Fitting a minibinder to a UPF0235 protein

A tyrosine on a helix, with an aspartate close by on either side, marks the site considered here on the UPF0235 protein ENS97_04660 from Limisphaerales. All structures and binding outcomes below come from computation, not measurement.

Target sequence: MRPTGQASKSQPPLPPFIHSHPEGVLLNIKVQPRASRCGIDGVLGEELKIRVTAPPVDSAANQAVVELLSDYLDCPKNALAILRGQTAKHKVILVRGHSVSEVWNHLKAVL

Starting binder, 90 residues: EIEVERTPNALRVTIRRREGGESYYIRFILLPGHPKPIATVRIENGDYRVSFAAPLEEVREVLKNLPPRVRRVAEKYFEKFLEIVRKELQ

The predicted pose of the binder on its target:
Amino acid sequence: MRPTGQASKSQPPLPPFIHSHPEGVLLNIKVQPRASRCGIDGVLGEELKIRVTAPPVDSAANQAVVELLSDYLDCPKNALAILRGQTAKHKVILVRGHSVSEVWNHLKAVL
Amino acid sequence: EIEVERTPNALRVTIRRREGGESYYIRFILLPGHPKPIATVRIENGDYRVSFAAPLEEVREVLKNLPPRVRRVAEKYFEKFLEIVRKELQ
């Protein structure tokens, strides 16, 4: 019987922050506003941590998140929607018209 | 045409060119906030499309694996992208 190699994490399963969706891909993120610089910070628990320089007011932080993800994924801003958490630091983002593998191929480079 | 856009979040270089009678759309984005610089790369030529992100230092090697018909053009404009990056970061 083979050792339980899949349990060893030597082959990475999908990260807990990324899920398929009928219209594309869902990302569970946590936003840190008022950061000194924007960027993807890595994974925190089951969420992708994202720093933005924008203040924590809803529309400014949300626009910054969409712009940042648009650049990291090289996708149009209108492909991105905040499905949950418009007013919260914990958000669920839909990436329309993309597959999990496409999104992961971009995000893995920064994680 | 080569467009350069600098924002607080990114340096974006978009290239639209005809090479050898074929049209190319190429886009490089330098991403901030990482210990090693990261770039996204998008290349479109006819029905061919590829998009990925990689550490900037690894992009040239990834481009060598592209189909021959797009490889030379992709490598040429990646070198131009690097020249622009050096200029913008001086």

The tyrosine is target Y72. Binder L31, H34 and T40 lie against it, and the backbone of binder P32 hydrogen-bonds to it. The aspartates, target D71 and D74, form salt bridges with binder R12, R27 and R42, while target H106 and V110 meet binder A53 and I38. Each mutant is compared with the parent, meaning the best design so far. Residues belong to the binder unless assigned to the target.

1. A53→G versus the parent: predicted to bind more strongly. On strand 5, alanine rests against target H106, whereas glycine forms a backbone-to-backbone hydrogen bond with target N105. T40 also gains a bond to the backbone of target Y72 and contact with target D74. Removing the methyl may let the sheet settle closer. This mutant becomes the parent.

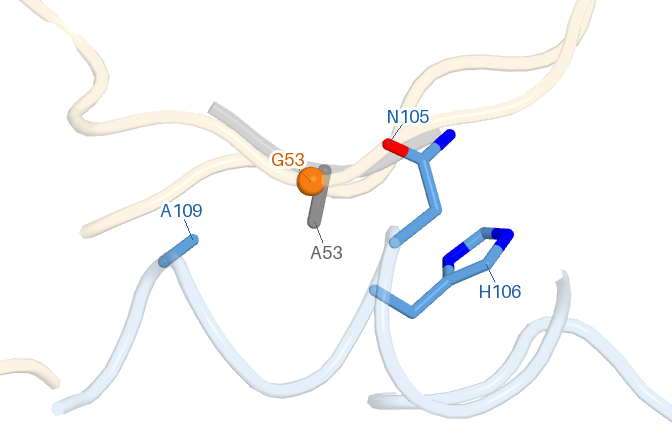
A53→G, with the old side chain gray, the new residue orange, and target N105, H106 and A109 blue. Throughout, dashed lines are the polar contacts of just the one model drawn; only those that persist from model to model count as bonds in the text.

2. Calculations indicate that T7→N is roughly neutral toward complex formation. The strand 1 threonine has no lasting contact, and asparagine only grazes target E67, suggesting a peripheral position. S51 gains a hydrogen bond to target D74 as R42 loses one to that residue's backbone. The parent stays.

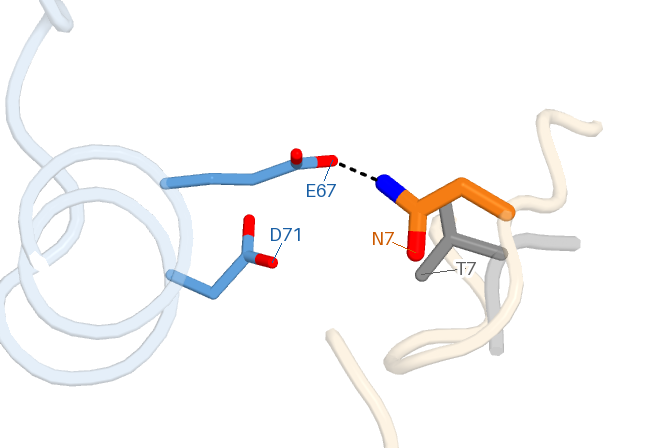
T7→N with target E67 and D71.

3. Owing to P32→L and S51→V, the modelled complex weakens greatly. Loop residue 32 loses its backbone bond to target Y72. On strand 5, valine touches target H106 but lacks serine's hydrogen bonds to target N105 and H106. Either change could be responsible, and neither is kept.

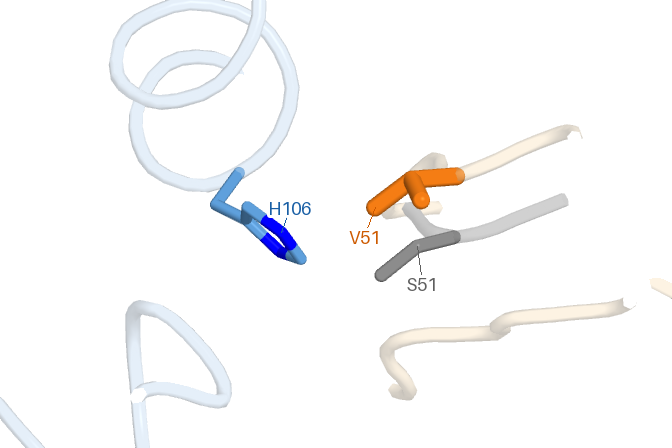
S51→V with target H106.

4. When introduced into the parent, T40→R severely impairs predicted binding. On strand 4, threonine bonds to the backbone of target D71 and Y72. Arginine keeps the second bond and reaches target H106, but R42, S51 and G53 each lose a hydrogen bond. The long, charged side chain seems to disturb its neighbours, and threonine stays.

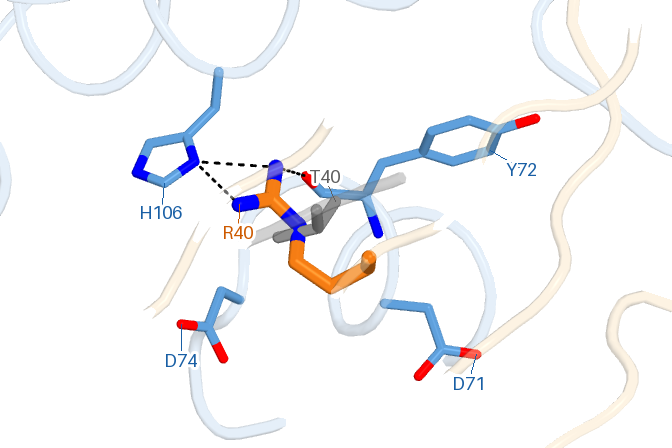
T40→R with target D71, Y72, D74 and H106.

5. L31→R with G53→Y versus the parent: far weaker in prediction. The pair puts a charge on strand 3 where leucine covers target D71 and Y72, and a ring where glycine approaches target N105. The mutant cannot be placed reliably on the target, so contacts cannot apportion the loss. Both changes are dropped.

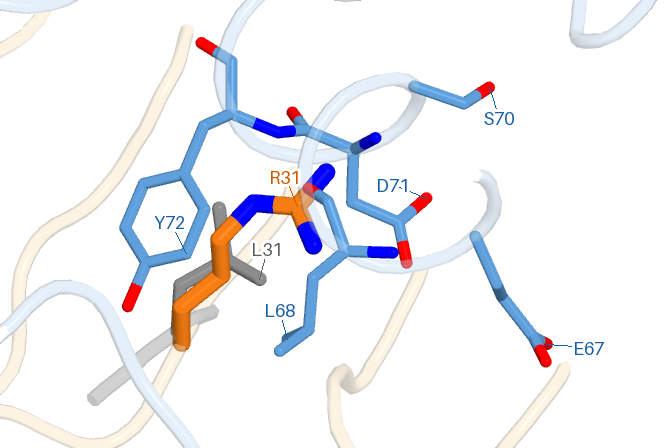
L31→R laid onto the parent's pose, with target E67, L68, D71 and Y72.

6. Calculations indicate that P32→A with T40→F strongly disfavors complex formation. Alanine preserves the loop's backbone bond to target Y72. Phenylalanine trades threonine's hydrogen bonds for packing against target Y72 and H106, while S51 and G53 lose their respective bonds to target H106 and N105. The ring is the likelier cause, though it is not tested alone. The parent stands.

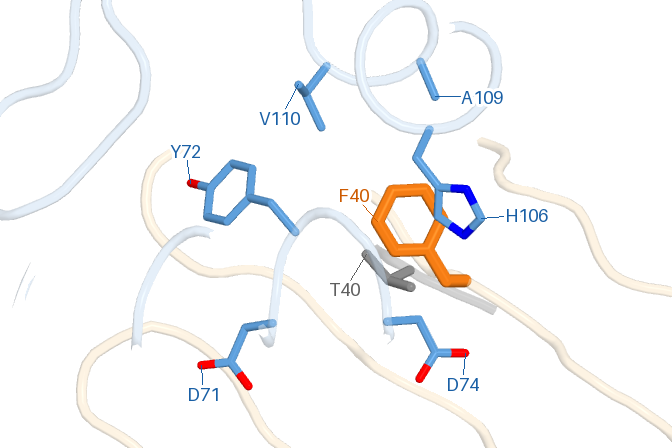
T40→F with target D71, Y72, D74 and H106.

7. Owing to R12→L, the complex is expected to weaken sharply. Leucine cannot replace the salt bridge from strand 2 to target D71, and no dependable binding arrangement emerges. Because this change comes alone, it suggests that the charge pair helps anchor the binder. Arginine is retained.

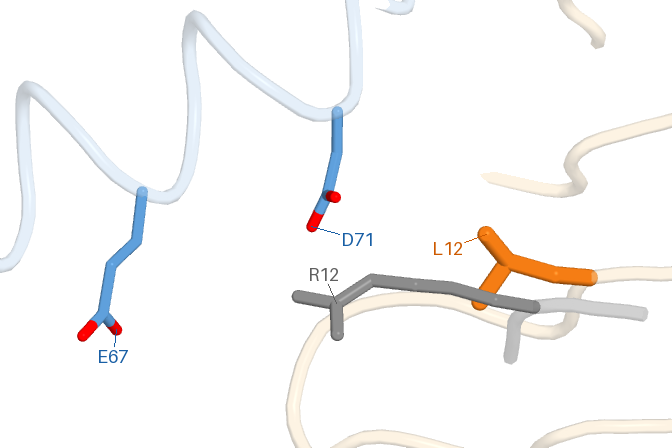
R12→L with target E67 and D71.

8. When introduced into the parent, S51→L impairs computed binding. Like valine, leucine leans on target H106 without serine's hydrogen bonds, and G53 also loses its bond to target N105. New bonds from N9 and T40 apparently fail to compensate, so serine stays.

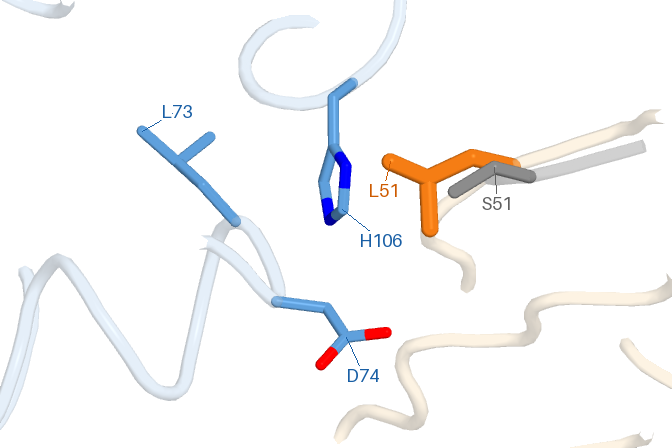
S51→L with target L73, D74 and H106.

9. H34→Q with G53→N versus the parent: predicted to be stronger. In the loop, histidine's hydrogen bond to target D41 gives way to a glancing contact. Asparagine surrenders glycine's bond to target N105, but bonds to the backbone of target Y72 and H106 and nestles against target H106 and V110. The binder shifts: S51 gains a bond to target D74, R27 loses its salt bridge, and T40 and R42 each lose a bond to the target backbone. The new amide plausibly drives the gain, although the changes are not separated. Both enter the parent.

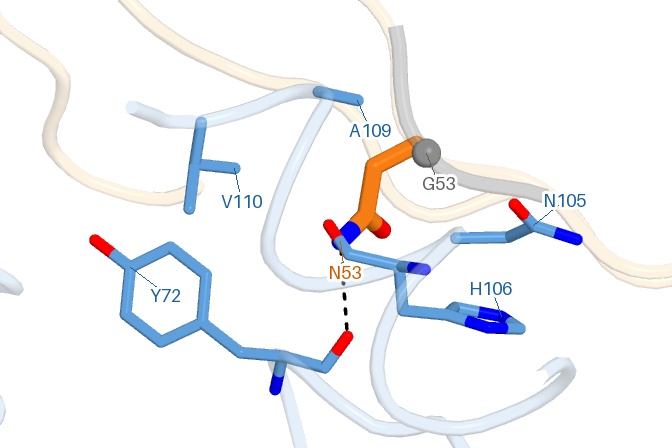
G53→N with target Y72, N105, H106 and V110.

10. Calculations indicate that A10→R with I38→Y disfavors complex formation. On strand 2, arginine turns a faint contact with target D71 into a salt bridge; on strand 4, tyrosine meets target V110 as isoleucine does. R27 regains its bridge, but R12 loses one to target E67 and P32 leaves target C38. Added charge pairs can thus come with losses elsewhere. Neither change is kept.

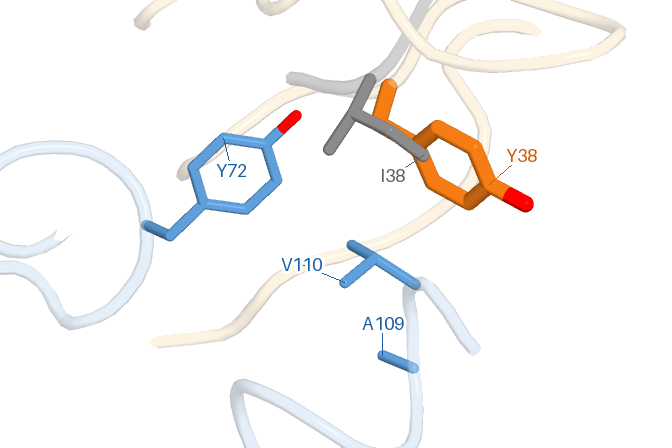
I38→Y with target Y72, A109 and V110.

11. Owing to T40→M and E75→L, the modelled complex strengthens. Methionine gives up threonine's bond to the backbone of target D71 but still lies against target D74. P32 gains contact with target G39, and N53 stops packing against target H106. Position 75, on helix 2, has no steady target contact before or after. These contacts do not clearly explain the gain. Both changes are carried forward.

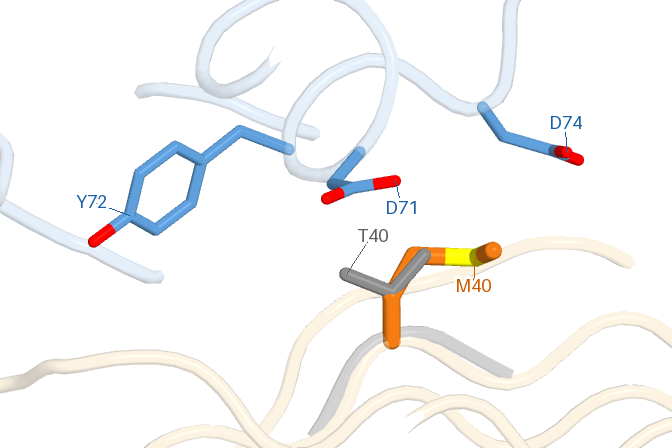
T40→M with target D71, Y72 and D74.

12. When introduced together, P32→L and N53→A greatly impair predicted binding. Leucine keeps the backbone bond to target Y72 but loses proline's fit against target C38 and G39. Alanine has no amide to bond with the target backbone. The binder shifts, separating R12 from target E67 and I29 from target D71. Both changes may contribute, and both are discarded.

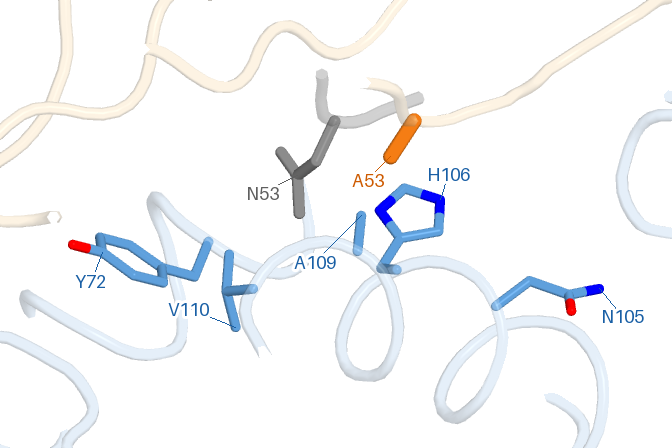
N53→A with target Y72, H106, A109 and V110.

13. R12→V with S51→A versus the parent: computed to be much weaker. Valine cannot form arginine's salt bridges with target E67 and D71, and alanine lacks the hydroxyl that serves target D74 and H106. The mutant's placement is uncertain, but the result agrees with that of R12→L. The parent is unchanged.

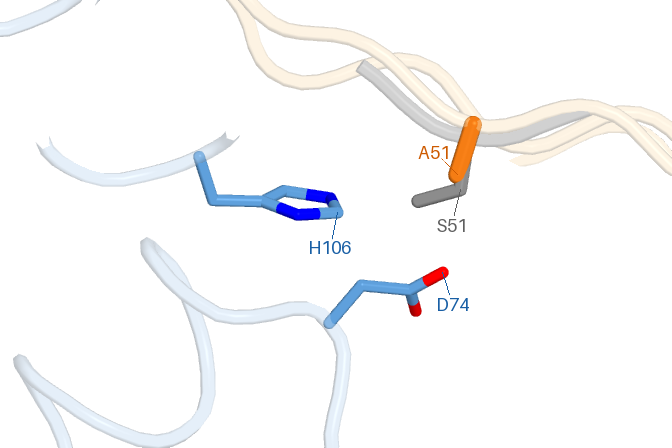
S51→A laid onto the parent's pose, with target D74 and H106.

14. Calculations indicate that L31→Y with R42→F heavily disfavors complex formation. Rings replace the leucine over target D71 and Y72 and the strand 4 arginine paired with target D74. Crowding and lost charge are both plausible, but there is no trustworthy pose to distinguish them. Neither change is adopted.

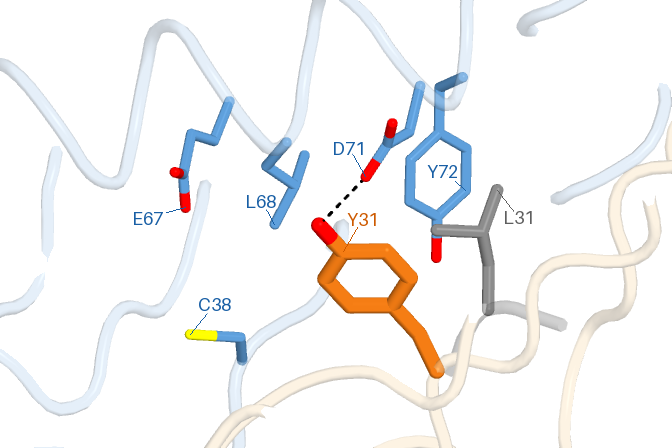
L31→Y with target C38, L68, D71 and Y72.

15. Owing to S51→Y, the complex is predicted to weaken greatly. Tyrosine still hydrogen-bonds to target H106, but not to target D74. The binder moves, and R12, I29 and M40 lose contact with target E67, D71 and D74, respectively. A hydroxyl alone seems insufficient when a bulky ring carries it. Serine remains.

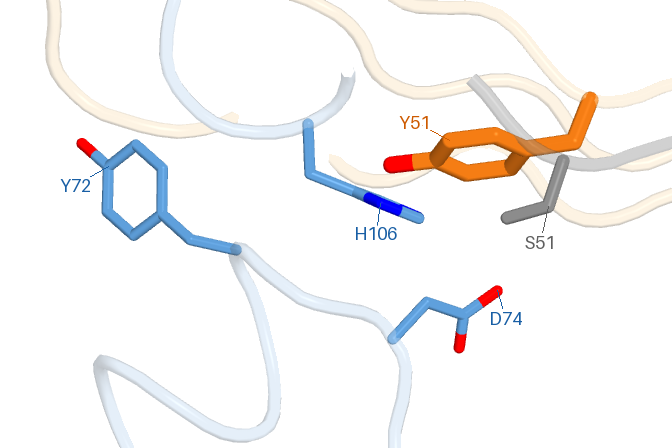
S51→Y with target Y72, D74 and H106.

16. When introduced into the parent, L31→M and R42→N severely impair modelled binding. Methionine preserves leucine's contacts with target D71 and Y72, although P32 slips from target G39. The short, neutral asparagine only brushes target D74. The lost salt bridge is the likelier cause, though it is not isolated, and the parent stays.

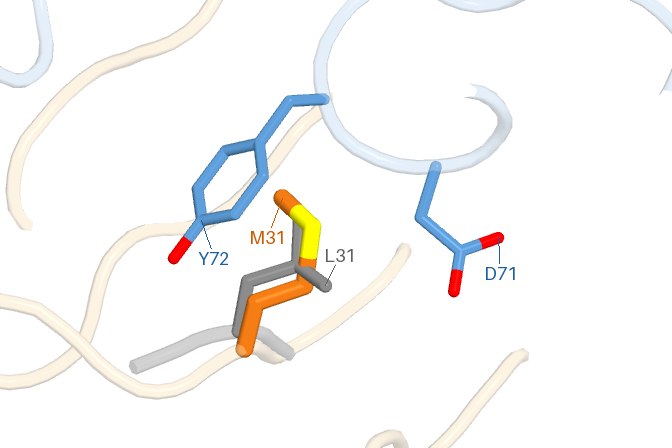
L31→M with target D71 and Y72.

The best design is mutant 11, which differs from the start by H34→Q, T40→M, A53→N (by way of glycine) and E75→L. It is predicted to bind far better than the starting binder, and its interface is modelled with confidence.

Final sequence: EIEVERTPNALRVTIRRREGGESYYIRFILLPGQPKPIAMVRIENGDYRVSFNAPLEEVREVLKNLPPRVRRVALKYFEKFLEIVRKELQ

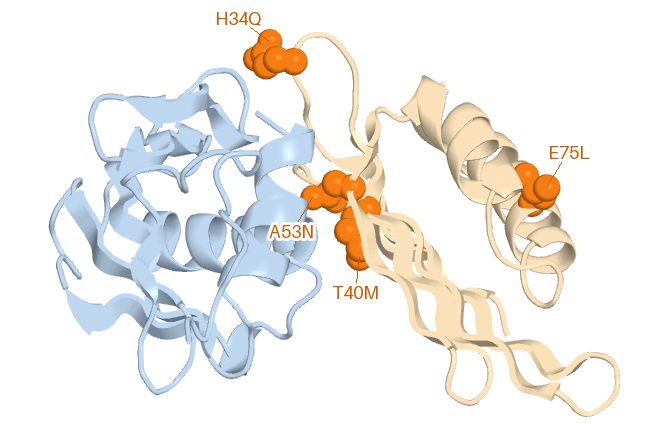
The final complex, with the target pale blue, the binder pale orange and side chains that differ from the start as orange spheres.

The predictions favor a binder that answers this target's acidic residues with arginines: R12 for target E67 and D71, and R42 and R49 for target D74. Nonpolar side chains supply the packing, with I29 and L31 on target D71, L31 also on target Y72, P32 on target C38 and G39, and I38 on target V110. Strand 5 does best with small polar groups: serine at 51 for target D74 and H106, and asparagine at 53 for the target backbone. Position 40 accepts flexible, uncharged methionine, although it and N53 each arrive with a second change. The predictions argue against removing the charge at 12, putting arginine at 40, or placing a greasy or bulky residue at 51. On the weaker evidence of paired changes, they also discourage replacing L31, P32 or R42, or putting a ring at 40.